# Editing a nanobody against an AlpA family regulator

The target was an AlpA family transcriptional regulator from Pelomonas saccharophila, possibly one domain of it.

Target sequence: MARLLRIESVLAQTGQARTTHYECVAAGTMTSPIKIGPRASAWPDDEVDAIVKARIGGATDDDLRRLVTRLHAERKALAAQREASHAA

Starting nanobody (VHH): EVQLVESGGGLVQAGGFLRLSCELRGSTVSDYDVAWFRQAPGKEREFVAGMDSDGFSLEFVKGRFTISRDNAKSTVYLQMSSLKPEDTAIYFCARADANDFYVRAEDFDYWGRGTQVTVSS

Computed backbone of the complex, before any changes:
């Protein structure tokens, strides 16, 4: 993951209104944000890009839900690698 | 200690209206993200409306439900109009630490016990 994007940058990339973006998060067709501070959330740029590319390729809502499930699983894999590094 | 107390539910005829209230005891409502969820029998709890600490809000029942708050009373409201039998559910108030915005049930830390809304045809 290269960058964490704030909501304004995410909307610029997806072309969606803010309300539509949060509807997608609730429906599972966009990933959940990561907290980056007490009043701030962000989305990994790779995840936003993957979702945009899937839509360009004609993905259905079911396709997007599967993609989001996979992207969330990749986040857990990153956490597991960090824990394994500490167990040296 | 934090308590969320919902009120205003009840039985209403289709086409009617209700206003639900949620008092955030022990808290200042303007410091938190708040939301209403509902759960009909046999269904998953679903997002109805939410408001962040900066006043951005989103209502999923478009044109019929409106979320608002009264900071002086530490109270969140759900104004429900044009009620339909499919709106029958237990309605829950929820609170989370302030962030940009939340729409998923797992993002909320504190929940009320819920208030029943029943819409008869």
């Amino acid at each position: 993951m290269a960058r964490l994007l704030r909501i304004e940058s995410v909307l610029a990339q997806t072309g969606q209104a803010r309300t539509t973006h949060y509807e997608c998060v609730a429906a599972g067709t966009m990933t959940s944000p990561i907290k980056i501070g007490p009043r701030a959330s962000a989305w990994p740029d790779d995840e936003v890009d993957a979702i945009v590319k899937a839509r360009i390729g004609g993905a259905t809502d079911d396709d997007l839900r599967r993609l989001v499930t996979r992207l969330h699983a990749e986040r857990k894999a990153l956490a597991a690698q960090r824990e394994a590094s500490h167990a040296a | 200690e934090v308590q969320l107390v919902e009120s205003g539910g009840g039985l209403v005829q289709a086409g009617g209206f209700l206003r639900l209230s949620c008092e955030l005891r022990g808290s200042t409502v303007s410091d938190y993200d708040v939301a209403w969820f509902r759960q009909a029998p046999g269904k998953e709890r679903e997002f109805v409306a939410g408001m962040d600490s900066d006043g951005f809000s989103l209502e999923f029942v478009k044109g019929r439900f409106t979320i608002s708050r009264d900071n002086a009373k530490s109270t969140v409201y759900l104004q429900m109009s044009s009620l339909k039998p499919e709106d029958t559910a237990i309605y829950f108030c929820a609170r989370a630490d302030a962030n940009d915005f939340y729409v998923r049930a797992e993002d909320f830390d504190y929940w009320g016990r819920g208030t029943q809304v029943t819409v008869s045809s």

The target site combined a helical face (Arg18, Thr19, Tyr22, Glu23, Val25 and Ala26) with strands and loops running from Ser32 to Ser41. The nanobody's CDR2 reached target Arg18, Thr19, Tyr22 and Arg39, its framework residues Phe60 and Lys62 met the helix, and CDR3 spanned helix and strands.

Numbering is sequential along each chain and follows no antibody scheme. All structures and outcomes here were computed, and none was verified by experiment. Each round edited the best nanobody so far, called the reference.

## The helical face and the loops around it

Round 1 made Asp31→Glu/Phe56→Lys/Phe101→Met, one edit in each CDR, for a large predicted gain. Position 31 had no steady contact before or after, and Met101 lay against target Tyr22 as Phe101 had. Lys56 gave up Tyr22 but stayed against target Arg18, despite their like charges.

Binder Leu58 and Phe60 now reached Tyr22, and Arg18 traded its salt bridge with binder Asp52 for a hydrogen bond to the backbone of binder Ser57. Flexible chains in place of rigid rings may have let these neighbors settle onto the helix, though no edit was isolated. All three were carried forward.

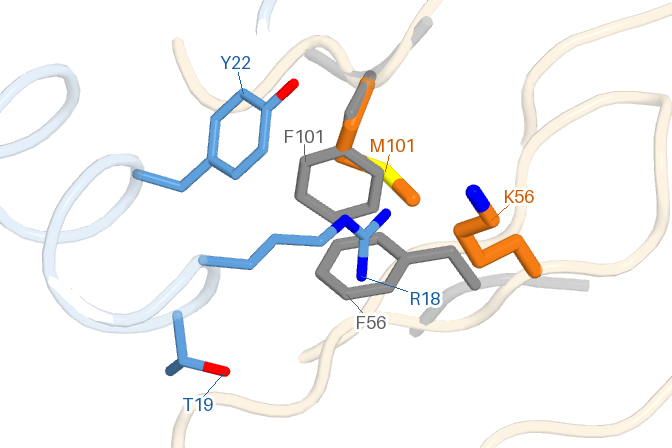
Phe56→Lys and Phe101→Met are shown with old side chains in gray, new ones in orange, and target Arg18, Thr19 and Tyr22 in blue. These views use one predicted model apiece and draw its polar contacts as dashes; some don't hold up in repeat predictions, and the text doesn't count them.

Round 2 tried Leu58→His in CDR2, which the calculation strongly disfavored. Leucine had rested on target Thr19 and Tyr22, whereas the variant could not be placed reliably. A flat, polar imidazole may fit poorly there, but there were no trustworthy new contacts to check.

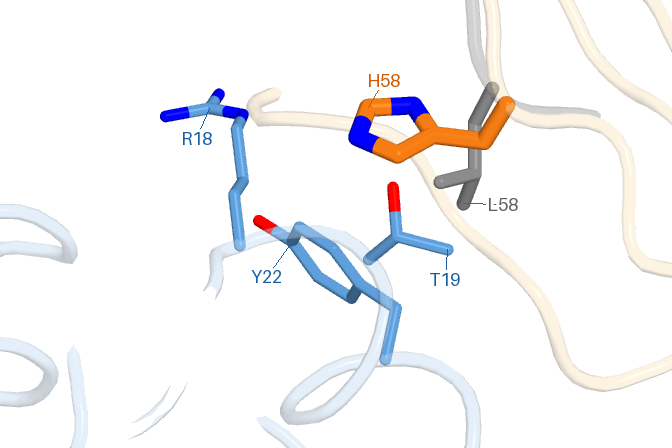
Leu58→His is shown beside target Arg18, Thr19 and Tyr22.

In round 3, the CDR3 edits Asn99→Gly/Tyr102→Ala/Arg104→Phe were far inferior by the score. Phe104 lay on target Val25 and Pro33 but could not replace arginine's hydrogen bond to the Val25 backbone. Position 99 lost its bond to target Ser41, and Gly99 and Ala102 only grazed target Arg39. That arginine also switched binder partners, from Ser53 and Asp54 to Asp33 and the CDR3 backbone, suggesting a broad rearrangement that cannot be assigned to one edit.

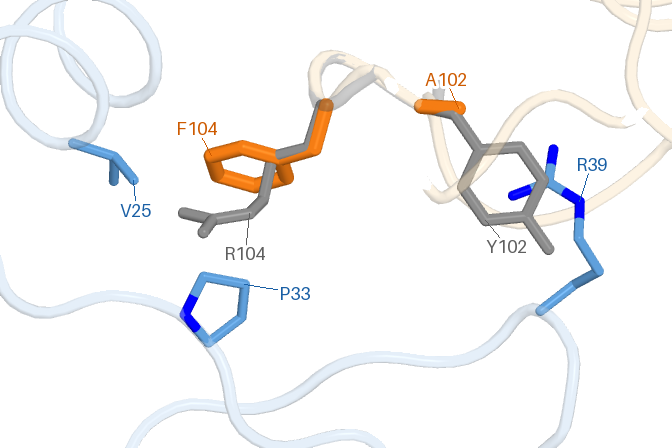
Arg104→Phe and Tyr102→Ala are shown with target Val25, Pro33 and Arg39, with the old binder laid onto the new pose.

## The periphery and target Arg39

Round 4 combined Glu31→Asp/Glu59→Asp/Asp97→Ser, across the three CDRs, and underperformed in silico. Position 31 stayed clear of the target, position 59 still brushed target Thr19, and Ser97 lost a faint contact with target Lys35. These small changes explain little. The cost may have been indirect, since binder Asp54 lost its salt bridge to target Arg39 and binder Lys56 left target Arg18.

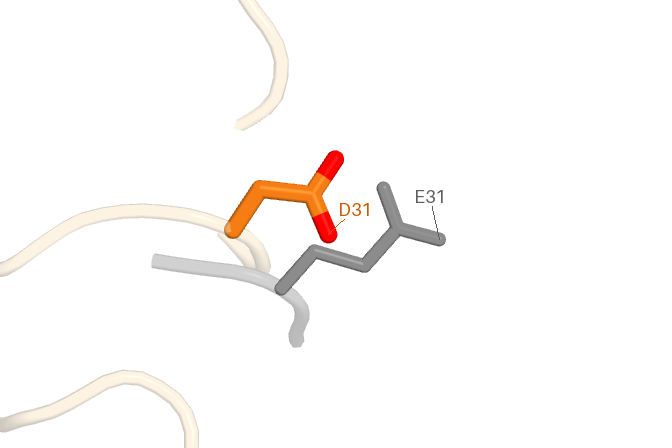
Glu31→Asp is shown with no target residue close enough to draw.

Round 5, Glu31→Phe/Leu58→Glu/Asp97→Asn, gave a large predicted loss. Phe31 reached target Arg39, Asn97 grazed target Pro38, and Glu58 kept leucine's packing partners while adding a salt bridge to target Arg18 and a hydrogen bond to Thr19. However, binder Ser53 and Asp54 lost their bonds to Arg39. Stripping water from a carboxylate can cost more than its new bonds return, which may have happened at position 58.

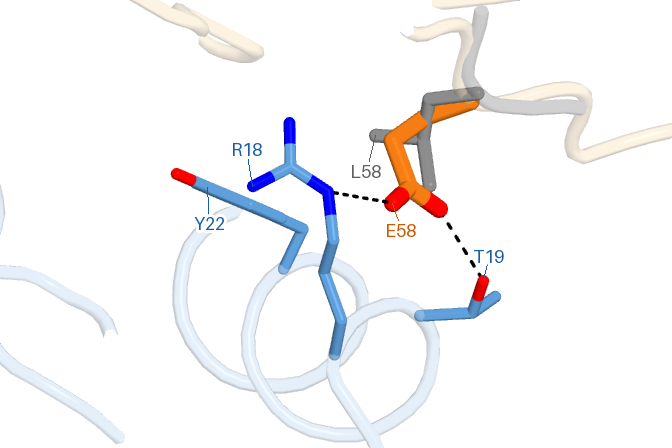
Leu58→Glu is shown with target Arg18, Thr19 and Tyr22.

## CDR3 along the target strands

Round 6 made Asn99→Gly alone and was computed to be favorable. Glycine's backbone took over asparagine's hydrogen bond to target Ser41, and binder Tyr102 came to rest on target Pro33. Having no side chain probably let the loop fit more closely against the strand. Gly99 joined the reference, although it had been part of the losing combination in round 3.

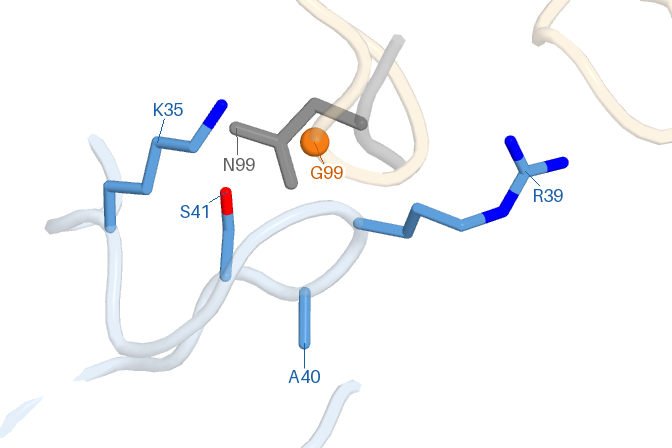
Asn99→Gly is shown with target Lys35, Arg39, Ala40 and Ser41.

Round 7 changed the adjacent residue, Ala98→Ile, and was disfavored by the calculation. Isoleucine kept alanine's contact with target Arg39 but lost the backbone hydrogen bond to target Lys35. In this version of the loop, the branched side chain may have displaced the backbone.

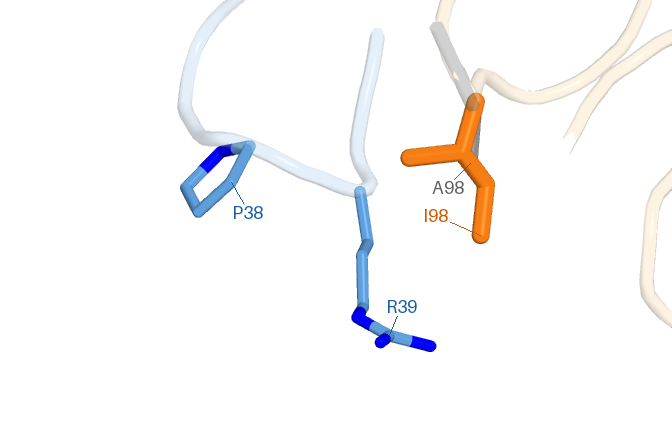
Ala98→Ile is shown beside target Pro38 and Arg39.

Round 8 introduced Ser53→Phe/Lys56→Asp/Gly99→Thr in CDR2 and CDR3, and heavily underperformed in silico. Phe53 replaced a hydrogen bond to target Arg39 with packing. Asp56 hardly reached target Arg18, so the opposite charge produced no salt bridge. Thr99 bonded to the backbone of target Arg39 and Ala40 in place of Ser41. Any of these exchanges could have contributed.

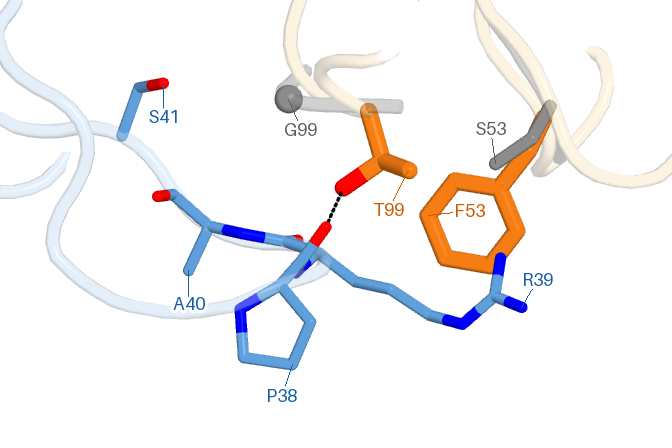
Gly99→Thr and Ser53→Phe are shown with target Pro38, Arg39, Ala40 and Ser41.

Round 9 tested Ala98→Ile/Asp100→Gly/Tyr102→His, and the predicted loss was large. Ile98 packed against target Lys35 without alanine's backbone bond. Gly100 gave up a salt bridge to target Arg6 and a bond to the target Ser41 backbone, while His102 lost tyrosine's bond to Ser41 and only skimmed target Pro33. The loop had probably shed too much of its polar anchoring.

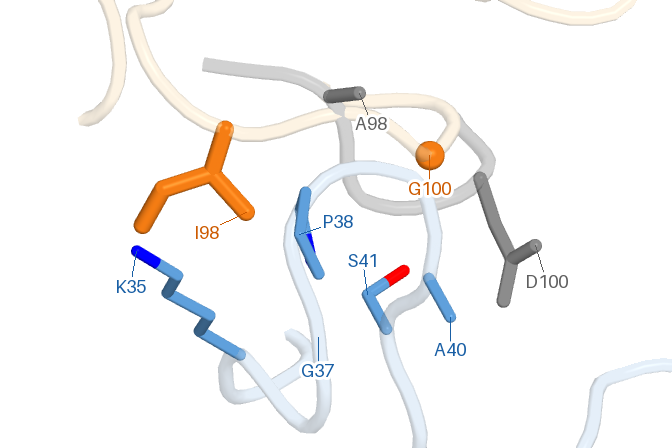
Ala98→Ile and Asp100→Gly are shown near target Lys35, Pro38, Ala40 and Ser41, with the old binder laid onto the new pose.

In round 10, Tyr102→Arg alone was inferior by the score. Tyrosine had covered target Pro33 and bonded to Ser41. Arginine did neither in this setting and made only glancing contact with target Lys35, which likely accounts for the loss.

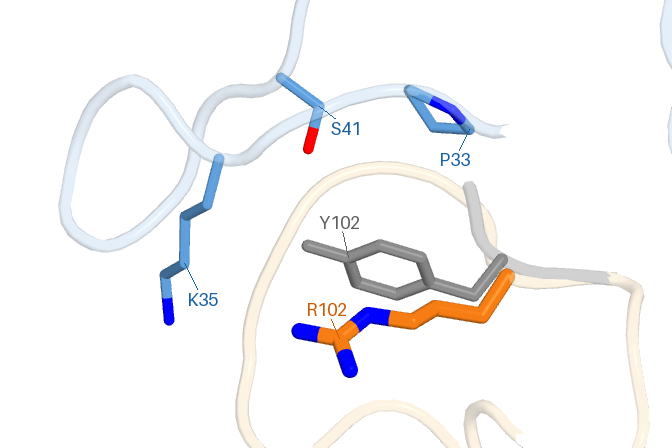
Tyr102→Arg is shown with target Pro33, Lys35 and Ser41.

## CDR2 and CDR3 across helix and strands

Round 11 paired Leu58→Ile/Tyr102→Gly and was computed to be highly unfavorable. Ile58 kept target Tyr22 but lost Thr19, and Gly102 had no lasting contact. Binder Lys56, Ala98 and Met101 also lost interactions, suggesting that both loops had loosened.

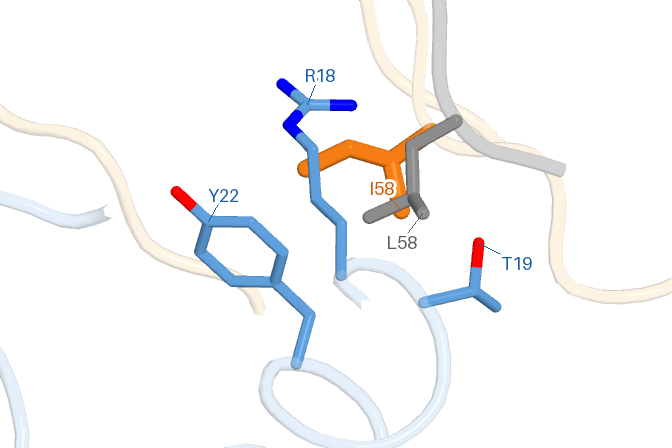
Leu58→Ile is shown with target Arg18, Thr19 and Tyr22.

Round 12, Lys56→Phe/Ala98→Thr, brought a predicted loss. Restoring phenylalanine removed the like charge beside target Arg18, but binder Ser57 lost its backbone bond to that residue and binder Phe60 left target Tyr22. Thr98 lay against target Lys35 and Pro38 without alanine's backbone bond. The CDR2 changes partly reversed those of round 1, consistent with a role for Lys56, although Thr98 could equally have caused the loss.

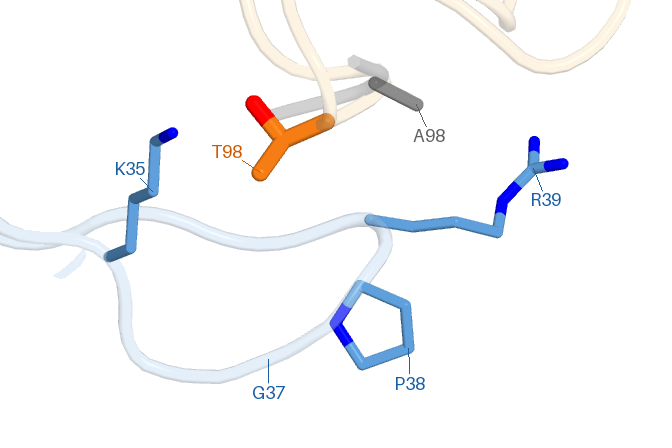
Ala98→Thr is shown with target Lys35, Gly37, Pro38 and Arg39.

Round 13 applied Leu58→Ile/Asp100→Glu, which underperformed in silico. Ile58 touched target Arg18 as well as Thr19 and Tyr22. The longer Glu100 lay against target Ile7, Ser41 and Trp43, losing aspartate's salt bridge to target Arg6 and its bond to the Ser41 backbone. An extra methylene may have pushed the charge into less suitable surroundings.

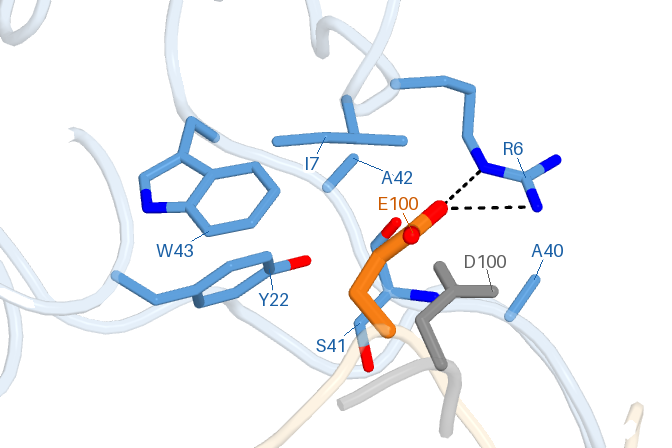
Asp100→Glu is shown among target residues including Arg6, Ile7, Ser41 and Trp43.

## CDR3 at the target's Pro38 loop

Round 14 made Gly99→Leu, and the calculation disfavored it. Leucine leaned on target Arg39, but the backbone bond to target Ser41 disappeared, as did binder Ala98's contacts with target Lys35 and Arg39. Along with the asparagine and threonine variants, this suggests that a side chain here hinders the loop's fit.

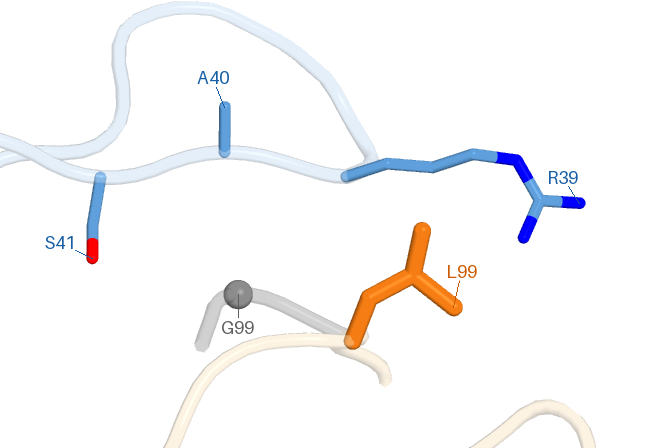
Gly99→Leu is shown with target Arg39, Ala40 and Ser41.

Round 15 combined Ala98→Ile/Tyr102→Arg and was far superior by the score. Ile98 exchanged the backbone bond to target Lys35 for packing against it, while Arg102 held target Pro33 and Ser41 as tyrosine had. Binder Gly99 gained a backbone-to-backbone bond with target Pro38, and binder Arg104 bonded to the target Ala26 backbone. Binder Asp100 reached target Ala40 and lost its salt bridge to Arg6.

Each edit alone had lost to this same reference, so the benefit depended on the pair. Together they probably seated CDR3 in a way that neither could separately. Both were carried forward.

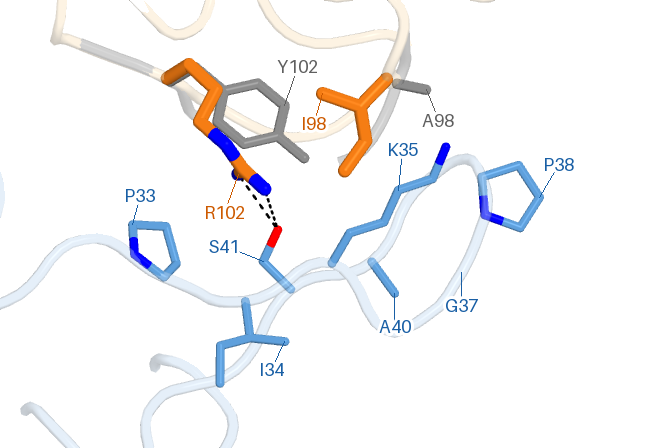
Ala98→Ile and Tyr102→Arg are shown with target residues including Pro33, Lys35, Pro38 and Ser41.

## The helix from Arg18 to Ala26

Round 16 tried Glu31→Leu/Val103→Ile/Arg104→Leu in CDR1 and CDR3, with a large predicted loss. Glu31 had only brushed target Arg39, but Val103 had nestled against target Tyr22, Val25 and Ala26, and Arg104 had bonded to the backbone of Val25 and Ala26. A leucine side chain cannot donate such bonds. No dependable pose emerged, so that explanation remains tentative.

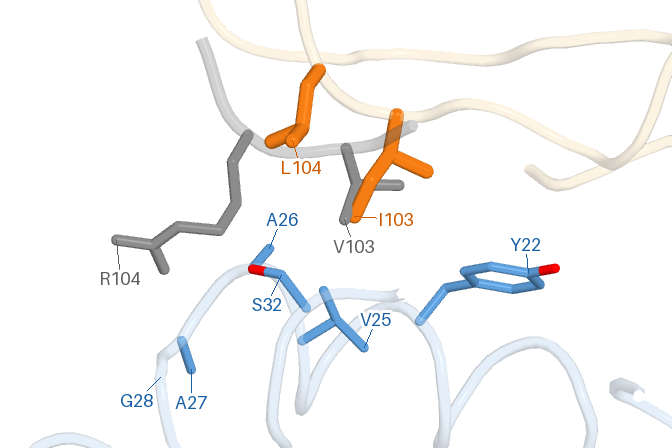
Val103→Ile and Arg104→Leu are shown near target Tyr22, Val25, Ala26 and Ser32.

In round 17, Ser57→Pro in CDR2 was strongly disfavored by the calculation. The backbone bond to target Arg18 survived, so the local contact does not explain the result. Binder Lys62 left its salt bridge with target Glu23 for contact with Thr19, and binder Asp100's bond shifted to the backbone of target Ser41. Proline's constrained ring may have strained CDR2 and the adjoining framework.

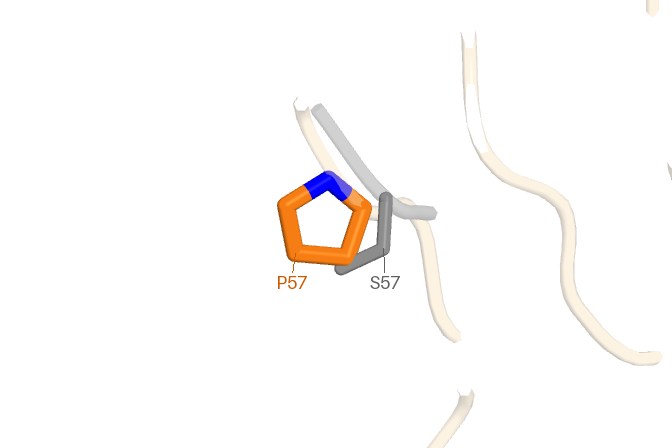
Ser57→Pro is shown with no target residue near enough to draw.

Round 18 applied Leu58→His to the current reference and greatly underperformed in silico. Leucine's contacts with target Thr19 and Tyr22 again gave way to an uncertain placement, as in round 2. The remodeled CDR3 apparently could not compensate.

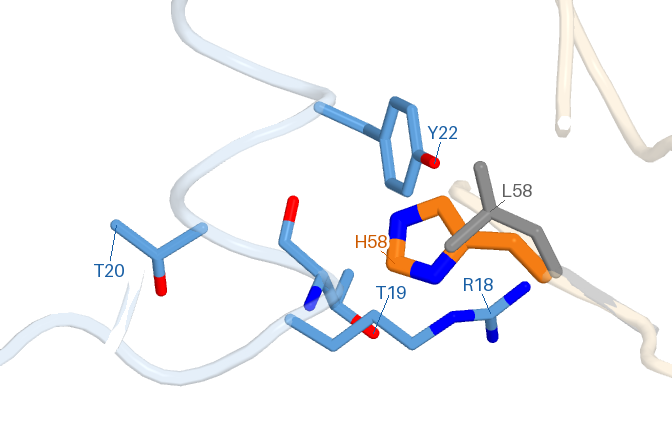
Leu58→His is shown with target Arg18, Thr19, Thr20 and Tyr22, with the variant laid onto the earlier design's pose.

## The whole interface

The best design came from round 15 and carried Asp31→Glu/Phe56→Lys/Ala98→Ile/Asn99→Gly/Phe101→Met/Tyr102→Arg. It was far superior to the start by the score, and its interface was predicted with confidence.

Final sequence: EVQLVESGGGLVQAGGFLRLSCELRGSTVSEYDVAWFRQAPGKEREFVAGMDSDGKSLEFVKGRFTISRDNAKSTVYLQMSSLKPEDTAIYFCARADIGDMRVRAEDFDYWGRGTQVTVSS

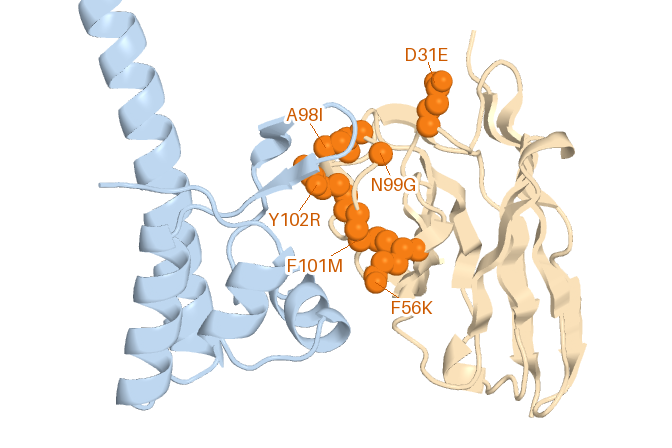
The final complex is shown with the target in pale blue, the binder in pale orange, and side chains that differ from the start as orange spheres.

On the target helix, the predictions favor nonpolar cover around Tyr22, supplied by binder Leu58, Phe60, Met101 and Val103. Leu58 has the most direct support. Polar contacts border that patch: the binder's Ser57 backbone to target Arg18, Lys62 to target Glu23, and Arg104 to the target backbone at Val25 and Ala26. Binder Lys56 was tolerated beside Arg18 despite its charge.

Along the target strands, the predictions favor glycine at binder position 99, a short acidic side chain at 100, and branched Ile98 together with long, hydrogen-bonding Arg102. They argue against histidine at 58, proline at 57, bulk at 99, and either Ile98 or Arg102 without the other. Glutamate at 58 and nonpolar residues at 104 also look best avoided, although these, like the replacements of Asp100, were tested only alongside other edits.